Side-chain substitutions in a minibinder against ATP synthase subunit delta

The target was ATP synthase subunit delta from Bordetella petrii: MAELSTVARPYAEALFSAARDDKAGLPAWADLIGELAQVAGNPDVREAMTDPRLGDAQRIELFTGLVKTQLPQAVRNFIELLVANDRLLLLPVIAKQFVALKNRHEGTAQAEITSAFELSDAQVKELIEALETKFGLKLKPSVTVDKSLIGGVRVAVGDQVLDTSVQAQLARLRDTLAA

The starting design was a 73-residue minibinder: SDNERLFRKFLKLLRFAYREFKKGPTELKKEKLHKLAEKYKKEIREEATDNESEATKRVIRRFMRLAEKVRNL

In silico complex, binder last:
């Protein structure tokens, strides 16, 4: 179950709302949130932040001290909120959801393509064009080869996972392209 | 020991910051790293006792060497 995604969503939505109202703009906020997620995702940082000898104030100061970028007050307040609710380590999930909200606001979405086989640039382009027509969005492709995938291709568009890695699903996409 | 493990976490965090801040602007790197090293040094000093194990003393020495490297940036 995606229980972490459900817990993270209110935080991502609040963060996105604050970013929309800020003069710095969504791209600058996305970059900063990405840095926070990278720090929070580091194994040594995660281990330290869960140490029972550290209080909330210490966690805030230690974590913010690891961030290279100057933290606007709103972002610092957000980190304090996460620490107070024991949600600091959700930052990677929150950041992913923030980017999805930003892309939806811009009329774009990520297309995460996982394929059992290498796809040529032409094949990726044709797939993306068909998906763009189907979803009515501009798509930014990311292609990964995973030979452990049982048959076919897996596609995730935005926060929707098109979890059909069977050839019947590919056949449907191929039929769409031929029409 | 408990202090050995905690101080090793501070060492790991300072090492993480040292590696990452080399990627950022030089002026922000120096000031931010100096403050971080001093903060972690203060945390260690406040928790350390006169009777620390040799393992803990080794971690403190490793930390102080890294902090000195940071200070000399």
């Amino acid at each position: 179950m995606a229980e972490l995604s459900t817990v993270a969503r209110p935080y991502a939505e609040a963060l996105f709302s604050a970013a929309r109202d800020d003069k710095a703009g969504l791209p600058a906020w996305a970059d900063l949130i990405g840095e926070l997620a990278q720090v929070a995702g580091n194994p040594d940082v995660r281990e330290a932040m869960t140490d029972p000898r550290l209080g909330d104030a210490q966690r805030i100061e230690l974590f913010t001290g690891l961030v290279k970028t100057q933290l606007p007050q709103a972002v610092r307040n957000f980190i304090e909120l996460l620490v107070a609710n024991d949600r600091l380590l959700l930052l990677p999930v929150i950041a992913k959801q923030f980017v999805a909200l930003k892309n939806r606001h811009e009329g774009t979405a990520q297309a995460e393509i996982t394929s059992a086989f290498e796809l040529s640039d032409a094949q990726v382009k044709e797939l993306i064009e068909a998906l763009e027509t189907k979803f009515g969005l501009k798509l930014k492709p990311s292609v990964t080869v995973d030979k452990s995938l049982i048959g076919g291709v897996r596609v995730a568009v935005g926060d929707q996972v098109l979890d059909t890695s069977v050839q019947a699903q590919l056949a449907r996409l191929r039929d769409t392209l031929a029409a | 020991s408990d202090n050995e493990r905690l101080f090793r976490k501070f060492l790991k965090l300072l090492r993480f910051a040292y590696r990452e801040f080399k990627k950022g602007p030089t002026e922000l790197k120096k000031e931010k790293l100096h403050k971080l090293a001093e903060k972690y040094k203060k945390e260690i000093r406040e928790e350390a006792t006169d009777n620390e194990s040799e393992a803990t003393k080794r971690v403190i020495r490793r930390f102080m060497r890294l902090a000195e490297k940071v200070r000399n940036l």

The site was largely helical, with nonpolar target residues V39, V45, A48, L62 and L66 bordered by charged D44, E47, D51, R53, E61 and K68. The binder met it with helices 1 and 2. Every structure and verdict on binding here was computed rather than measured. Each variant was made from, and compared with, the incumbent, the best design up to that point.

The first substitution, K9E, replaced a helix 1 lysine that lay against target E47 and A48 and formed a salt bridge with D51. The prediction was much weaker binding. No reliable placement on the target emerged, probably because an attraction to the acidic patch had become a repulsion.

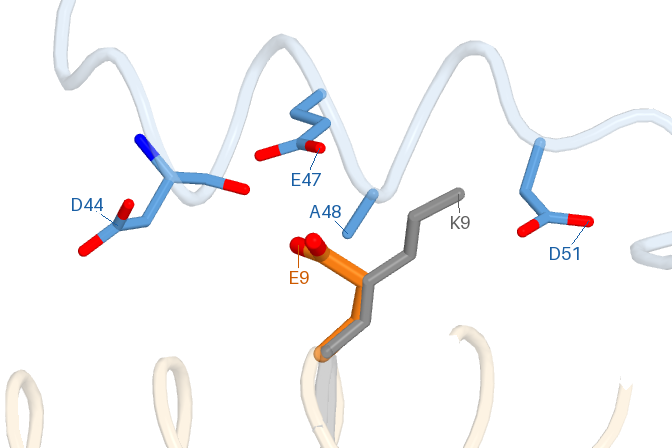
K9E laid onto the earlier design's pose, with the old side chain gray, the new one orange, and target D44, E47, A48 and D51 blue. In every panel, a dashed line is a polar contact in that particular model; only those that persist from model to model count as bonds in the text.

K12L and E43H came together. Binder K12 had touched target D44, while E43, on helix 2, had hydrogen-bonded to target Q58. With the incumbent as the baseline, the pair sharply lowered predicted affinity. The complex could not be modelled with confidence, and the loss of either polar interaction might have been responsible.

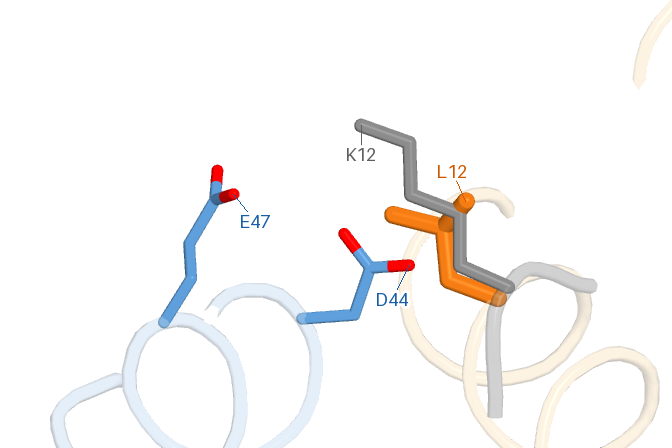
K12L beside target D44 and E47.

F16H changed a helix 1 phenylalanine nestled among target V39, N42, V45 and L66. When it was introduced, modelled binding was greatly weakened. There was no dependable pose; histidine's smaller, more polar ring presumably suited this mostly nonpolar patch poorly.

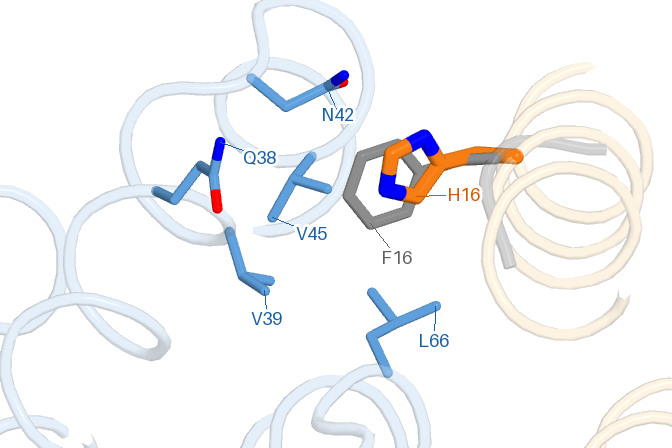
F16H with target Q38, V39, N42, V45 and L66.

K9Y put an aromatic ring in place of the lysine paired with target D51. It rendered the binder far less potent in the prediction, with no trustworthy pose. Since neutral and acidic replacements had both fared badly, the positive charge probably mattered.

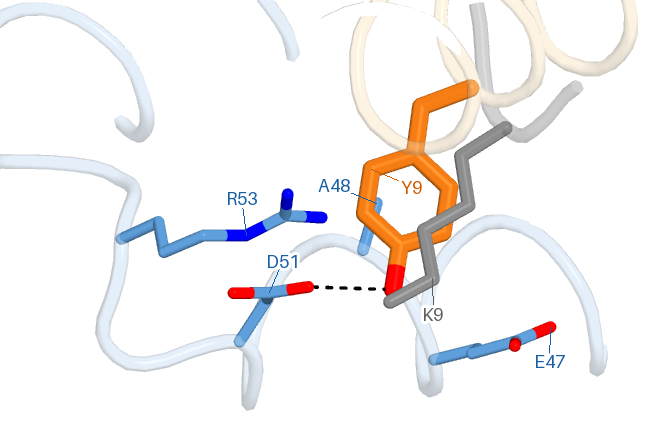
K9Y with target E47, A48, D51 and R53.

K39Y replaced a helix 2 lysine resting against target E61. Against the incumbent, predicted binding was stronger, and K39Y was carried forward. The tyrosine touched both target E61 and L62, and binder F10 gained a contact with target L54. The ring seemed to extend the packing onto nonpolar surface.

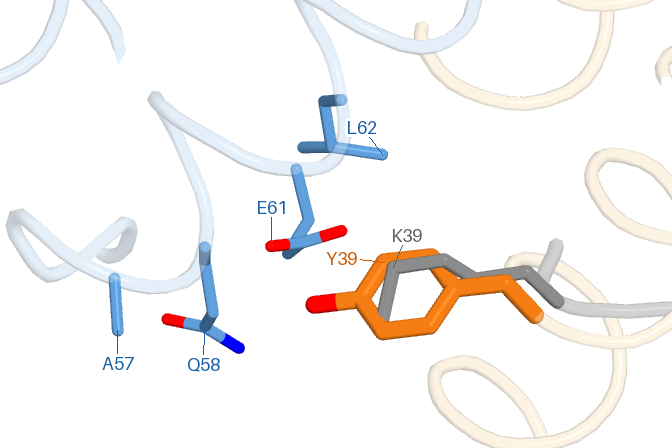
K39Y with target A57, Q58, E61 and L62.

The next variant combined F21Y and E43L. Binder F21, on helix 1, had lain against target L66, V67 and K68, and E43 had hydrogen-bonded to target Q58. The calculation suggested poorer binding. L43 still touched target Q58, but Y21 had no lasting contact, and binder F10 and K32 lost target L62 and G65, respectively. Binder K29 also came near the like-charged target K68. The interface may have shifted unfavorably, though neither substitution could be blamed alone.

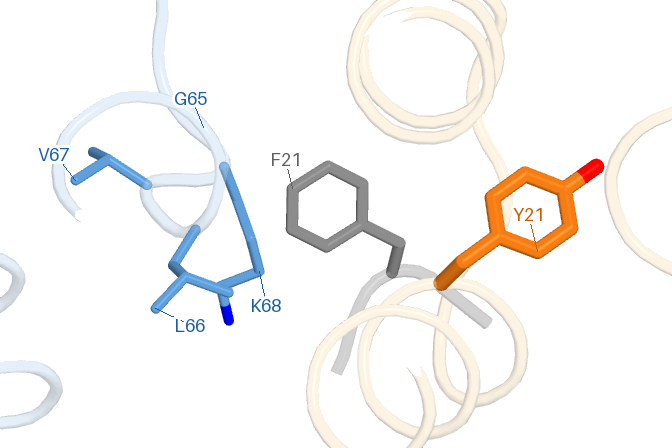
F21Y with target G65, L66, V67 and K68.

F16A removed the ring that touched target V39, N42, V45 and L66. Binding was predicted to weaken greatly, and no convincing complex formed. A methyl group probably left most of that patch uncovered.

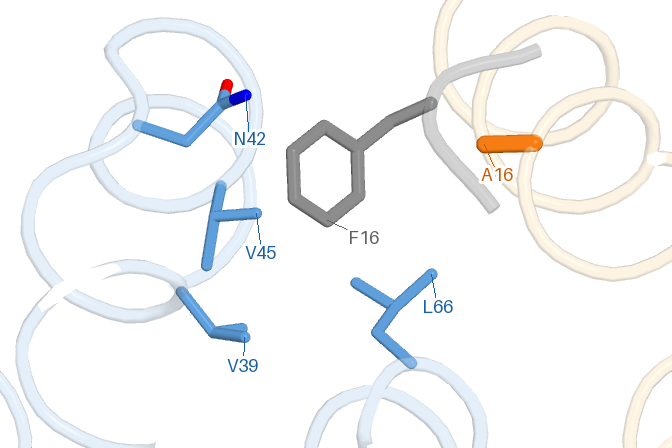
F16A with target V39, N42, V45 and L66.

Y40W enlarged a helix 2 residue that leaned on target L62. Relative to the incumbent, it lowered computed affinity steeply. The tryptophan reached target L66 as well as L62, but binder F10 lost target L54 and binder Y39 lost target L62. Its bulk apparently came at its neighbors' expense.

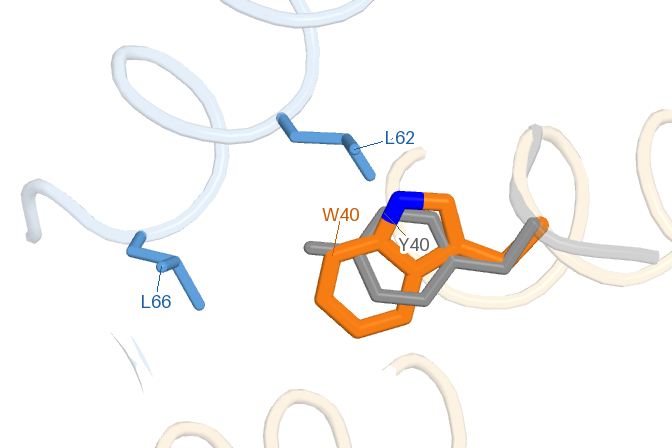
Y40W with target L62 and L66.

Y39L exchanged the tyrosine spanning target E61 and L62 for an aliphatic residue. Once it was introduced, predicted binding was much weaker, and the binder had no reliable placement. Hydrophobicity alone seemed insufficient here; tyrosine and lysine both offered greater reach and a polar tip.

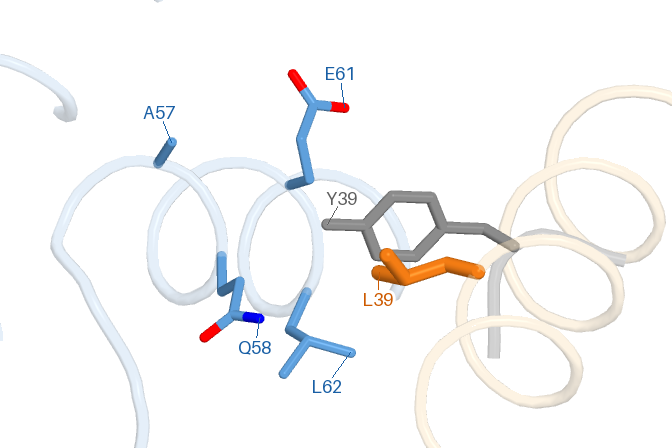
Y39L with target A57, Q58, E61 and L62.

F16Q put a flexible amide where the ring had met target V39, N42, V45 and L66. This made the modelled binder far less potent and left its position uncertain. Glutamine could in principle hydrogen-bond to target N42, but it was probably a poor partner for the valines and leucine.

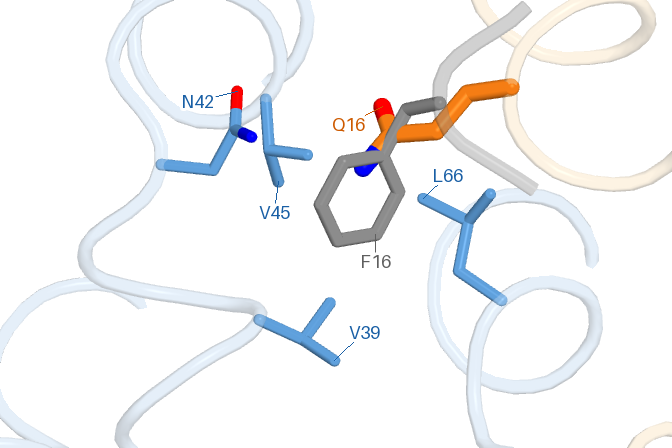
F16Q with target V39, N42, V45 and L66.

F16S offered the same target patch a small hydroxyl side chain. Compared with the incumbent, computed binding was far weaker, again without a credible pose. As with histidine, alanine and glutamine, the likely cost was the loss of a large nonpolar surface.

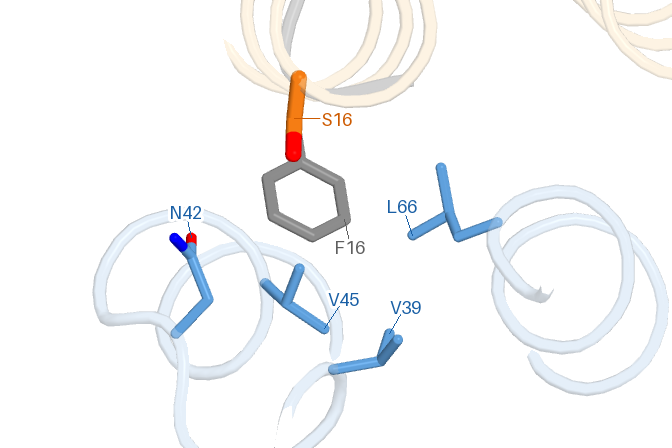
F16S laid onto the earlier design's pose, with target V39, N42, V45 and L66.

F10L and F21V shrank two helix 1 residues. F10 had touched target L54 and L62, and F21 target L66, V67 and K68. The modelling pointed to much poorer binding. L10 kept only target L62, and V21 made no consistent contact. Reduced packing at either position, or both, could have explained the drop.

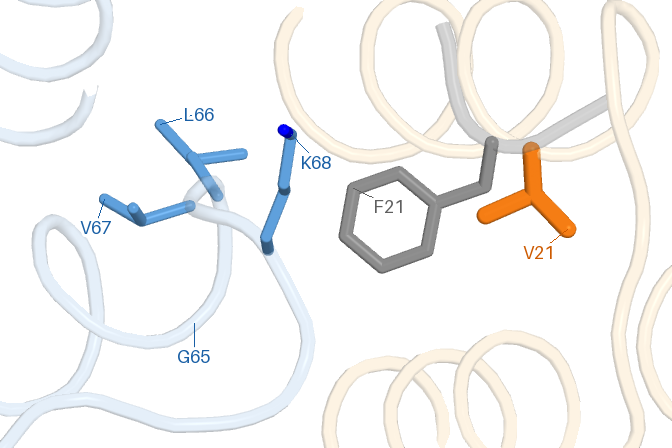
F21V with target G65, L66, V67 and K68.

K29A trimmed a helix 2 lysine that had no persistent contact with the target. The prediction was stronger binding, and K29A joined the incumbent. The alanine only grazed target K68, while binder K32 traded packing against target G65 for K68. Removing a positive charge near that target lysine may have eased repulsion.

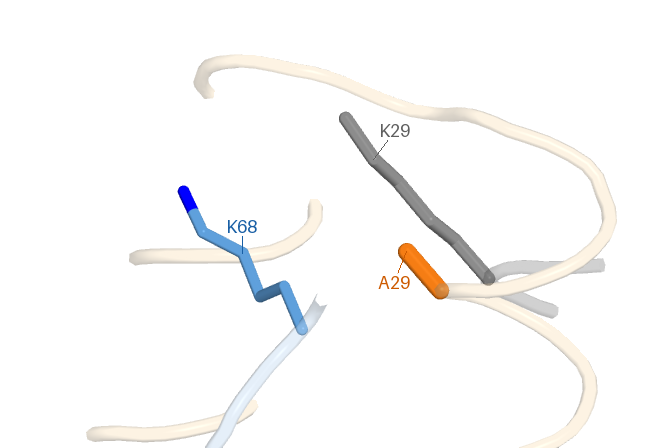
K29A near target K68.

Y40I and E43L altered the helix 2 residues that touched target L62 and hydrogen-bonded to target Q58, respectively. Taking the incumbent as the baseline, they raised predicted affinity greatly, and both were kept. I40 stayed on target L62, L43 touched target Q58 and L62, and binder L13 and L36 now reached that leucine too. A closer hydrophobic cluster was the likely reason. The credit belonged to the pair, especially as E43L had earlier appeared in a variant that fared worse.

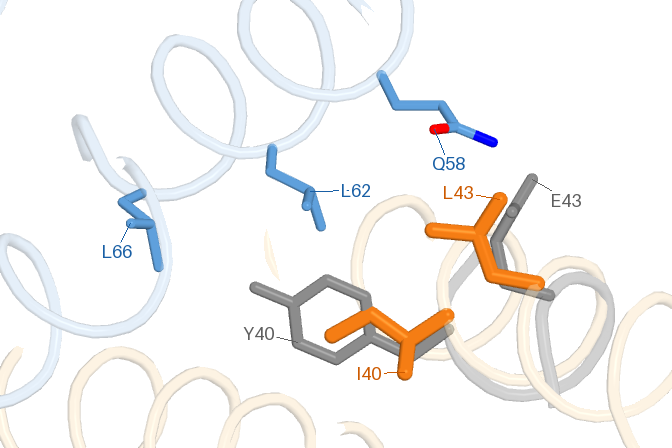
E43L and Y40I with target Q58, L62 and L66.

K12R exchanged one basic residue for another beside target D44. When it was introduced, modelled binding was essentially unchanged, and the incumbent stayed. Arginine kept the same contact, suggesting that either positive side chain could serve.

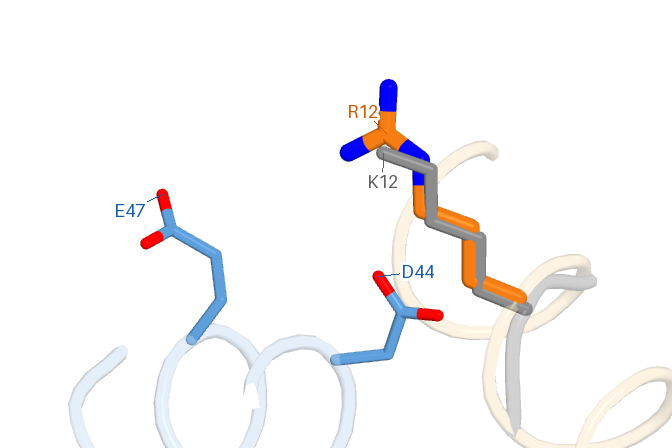
K12R beside target D44 and E47.

L13W enlarged a helix 1 leucine that touched target V45, A48, L62 and L66. It rendered the binder less potent in the calculation. The tryptophan kept those partners, added target M49 and hydrogen-bonded to the backbone of target L62. Binder K12 gained a salt bridge to target E47, and binder K32 a hydrogen bond to the backbone of target T69. These added contacts did not explain the decline.

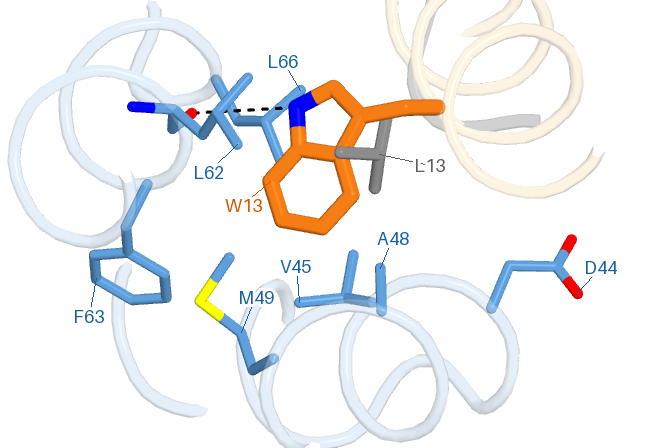
L13W with target D44, V45, A48, M49, L62, F63 and L66.

F21Y was tried alone, on an incumbent whose F21 no longer touched the target consistently. Against that design, predicted binding was about equivalent, and the substitution was not kept. The tyrosine merely brushed target K68, so the position probably contributed little in this background.

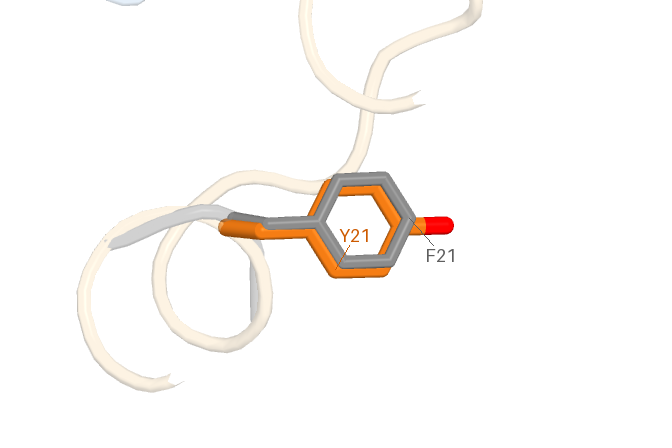
F21Y, with no target residue close enough to be drawn.

The best design carried K29A, K39Y, Y40I and E43L, and was predicted to bind far better than the start, with a confidently modelled interface: SDNERLFRKFLKLLRFAYREFKKGPTELAKEKLHKLAEYIKKLIREEATDNESEATKRVIRRFMRLAEKVRNL

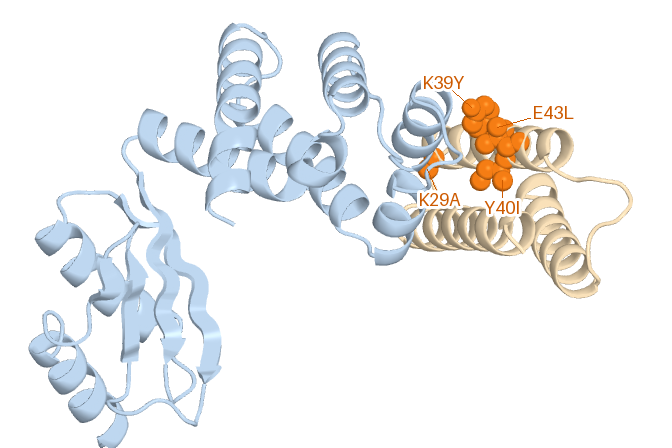
The final complex, with the target pale blue, the binder pale orange and side chains that differ from the start as orange spheres.

On binder helix 1, the predictions favored phenylalanine at 16 against target V39, V45 and L66, leucine at 13, and a positive charge at 9 facing target D51. Lysine or arginine served at 12 beside target D44. Retaining binder F10 looked prudent, although it was never changed alone. Polar contacts completed the interface, with binder D2, N3 and E47 engaging target R53 and binder E20 engaging target K68, but these positions went untested.

On helix 2, the predictions favored enclosing target L62, with tyrosine at binder position 39 and the aliphatic pair I40 and L43 alongside L36. They also preferred a small neutral residue at 29, near target K68. The changes to avoid were small or polar residues at 16, loss of the charge at 9, leucine at 39, and tryptophan at 13 or 40, where a larger side chain touched more of the target yet lowered predicted affinity.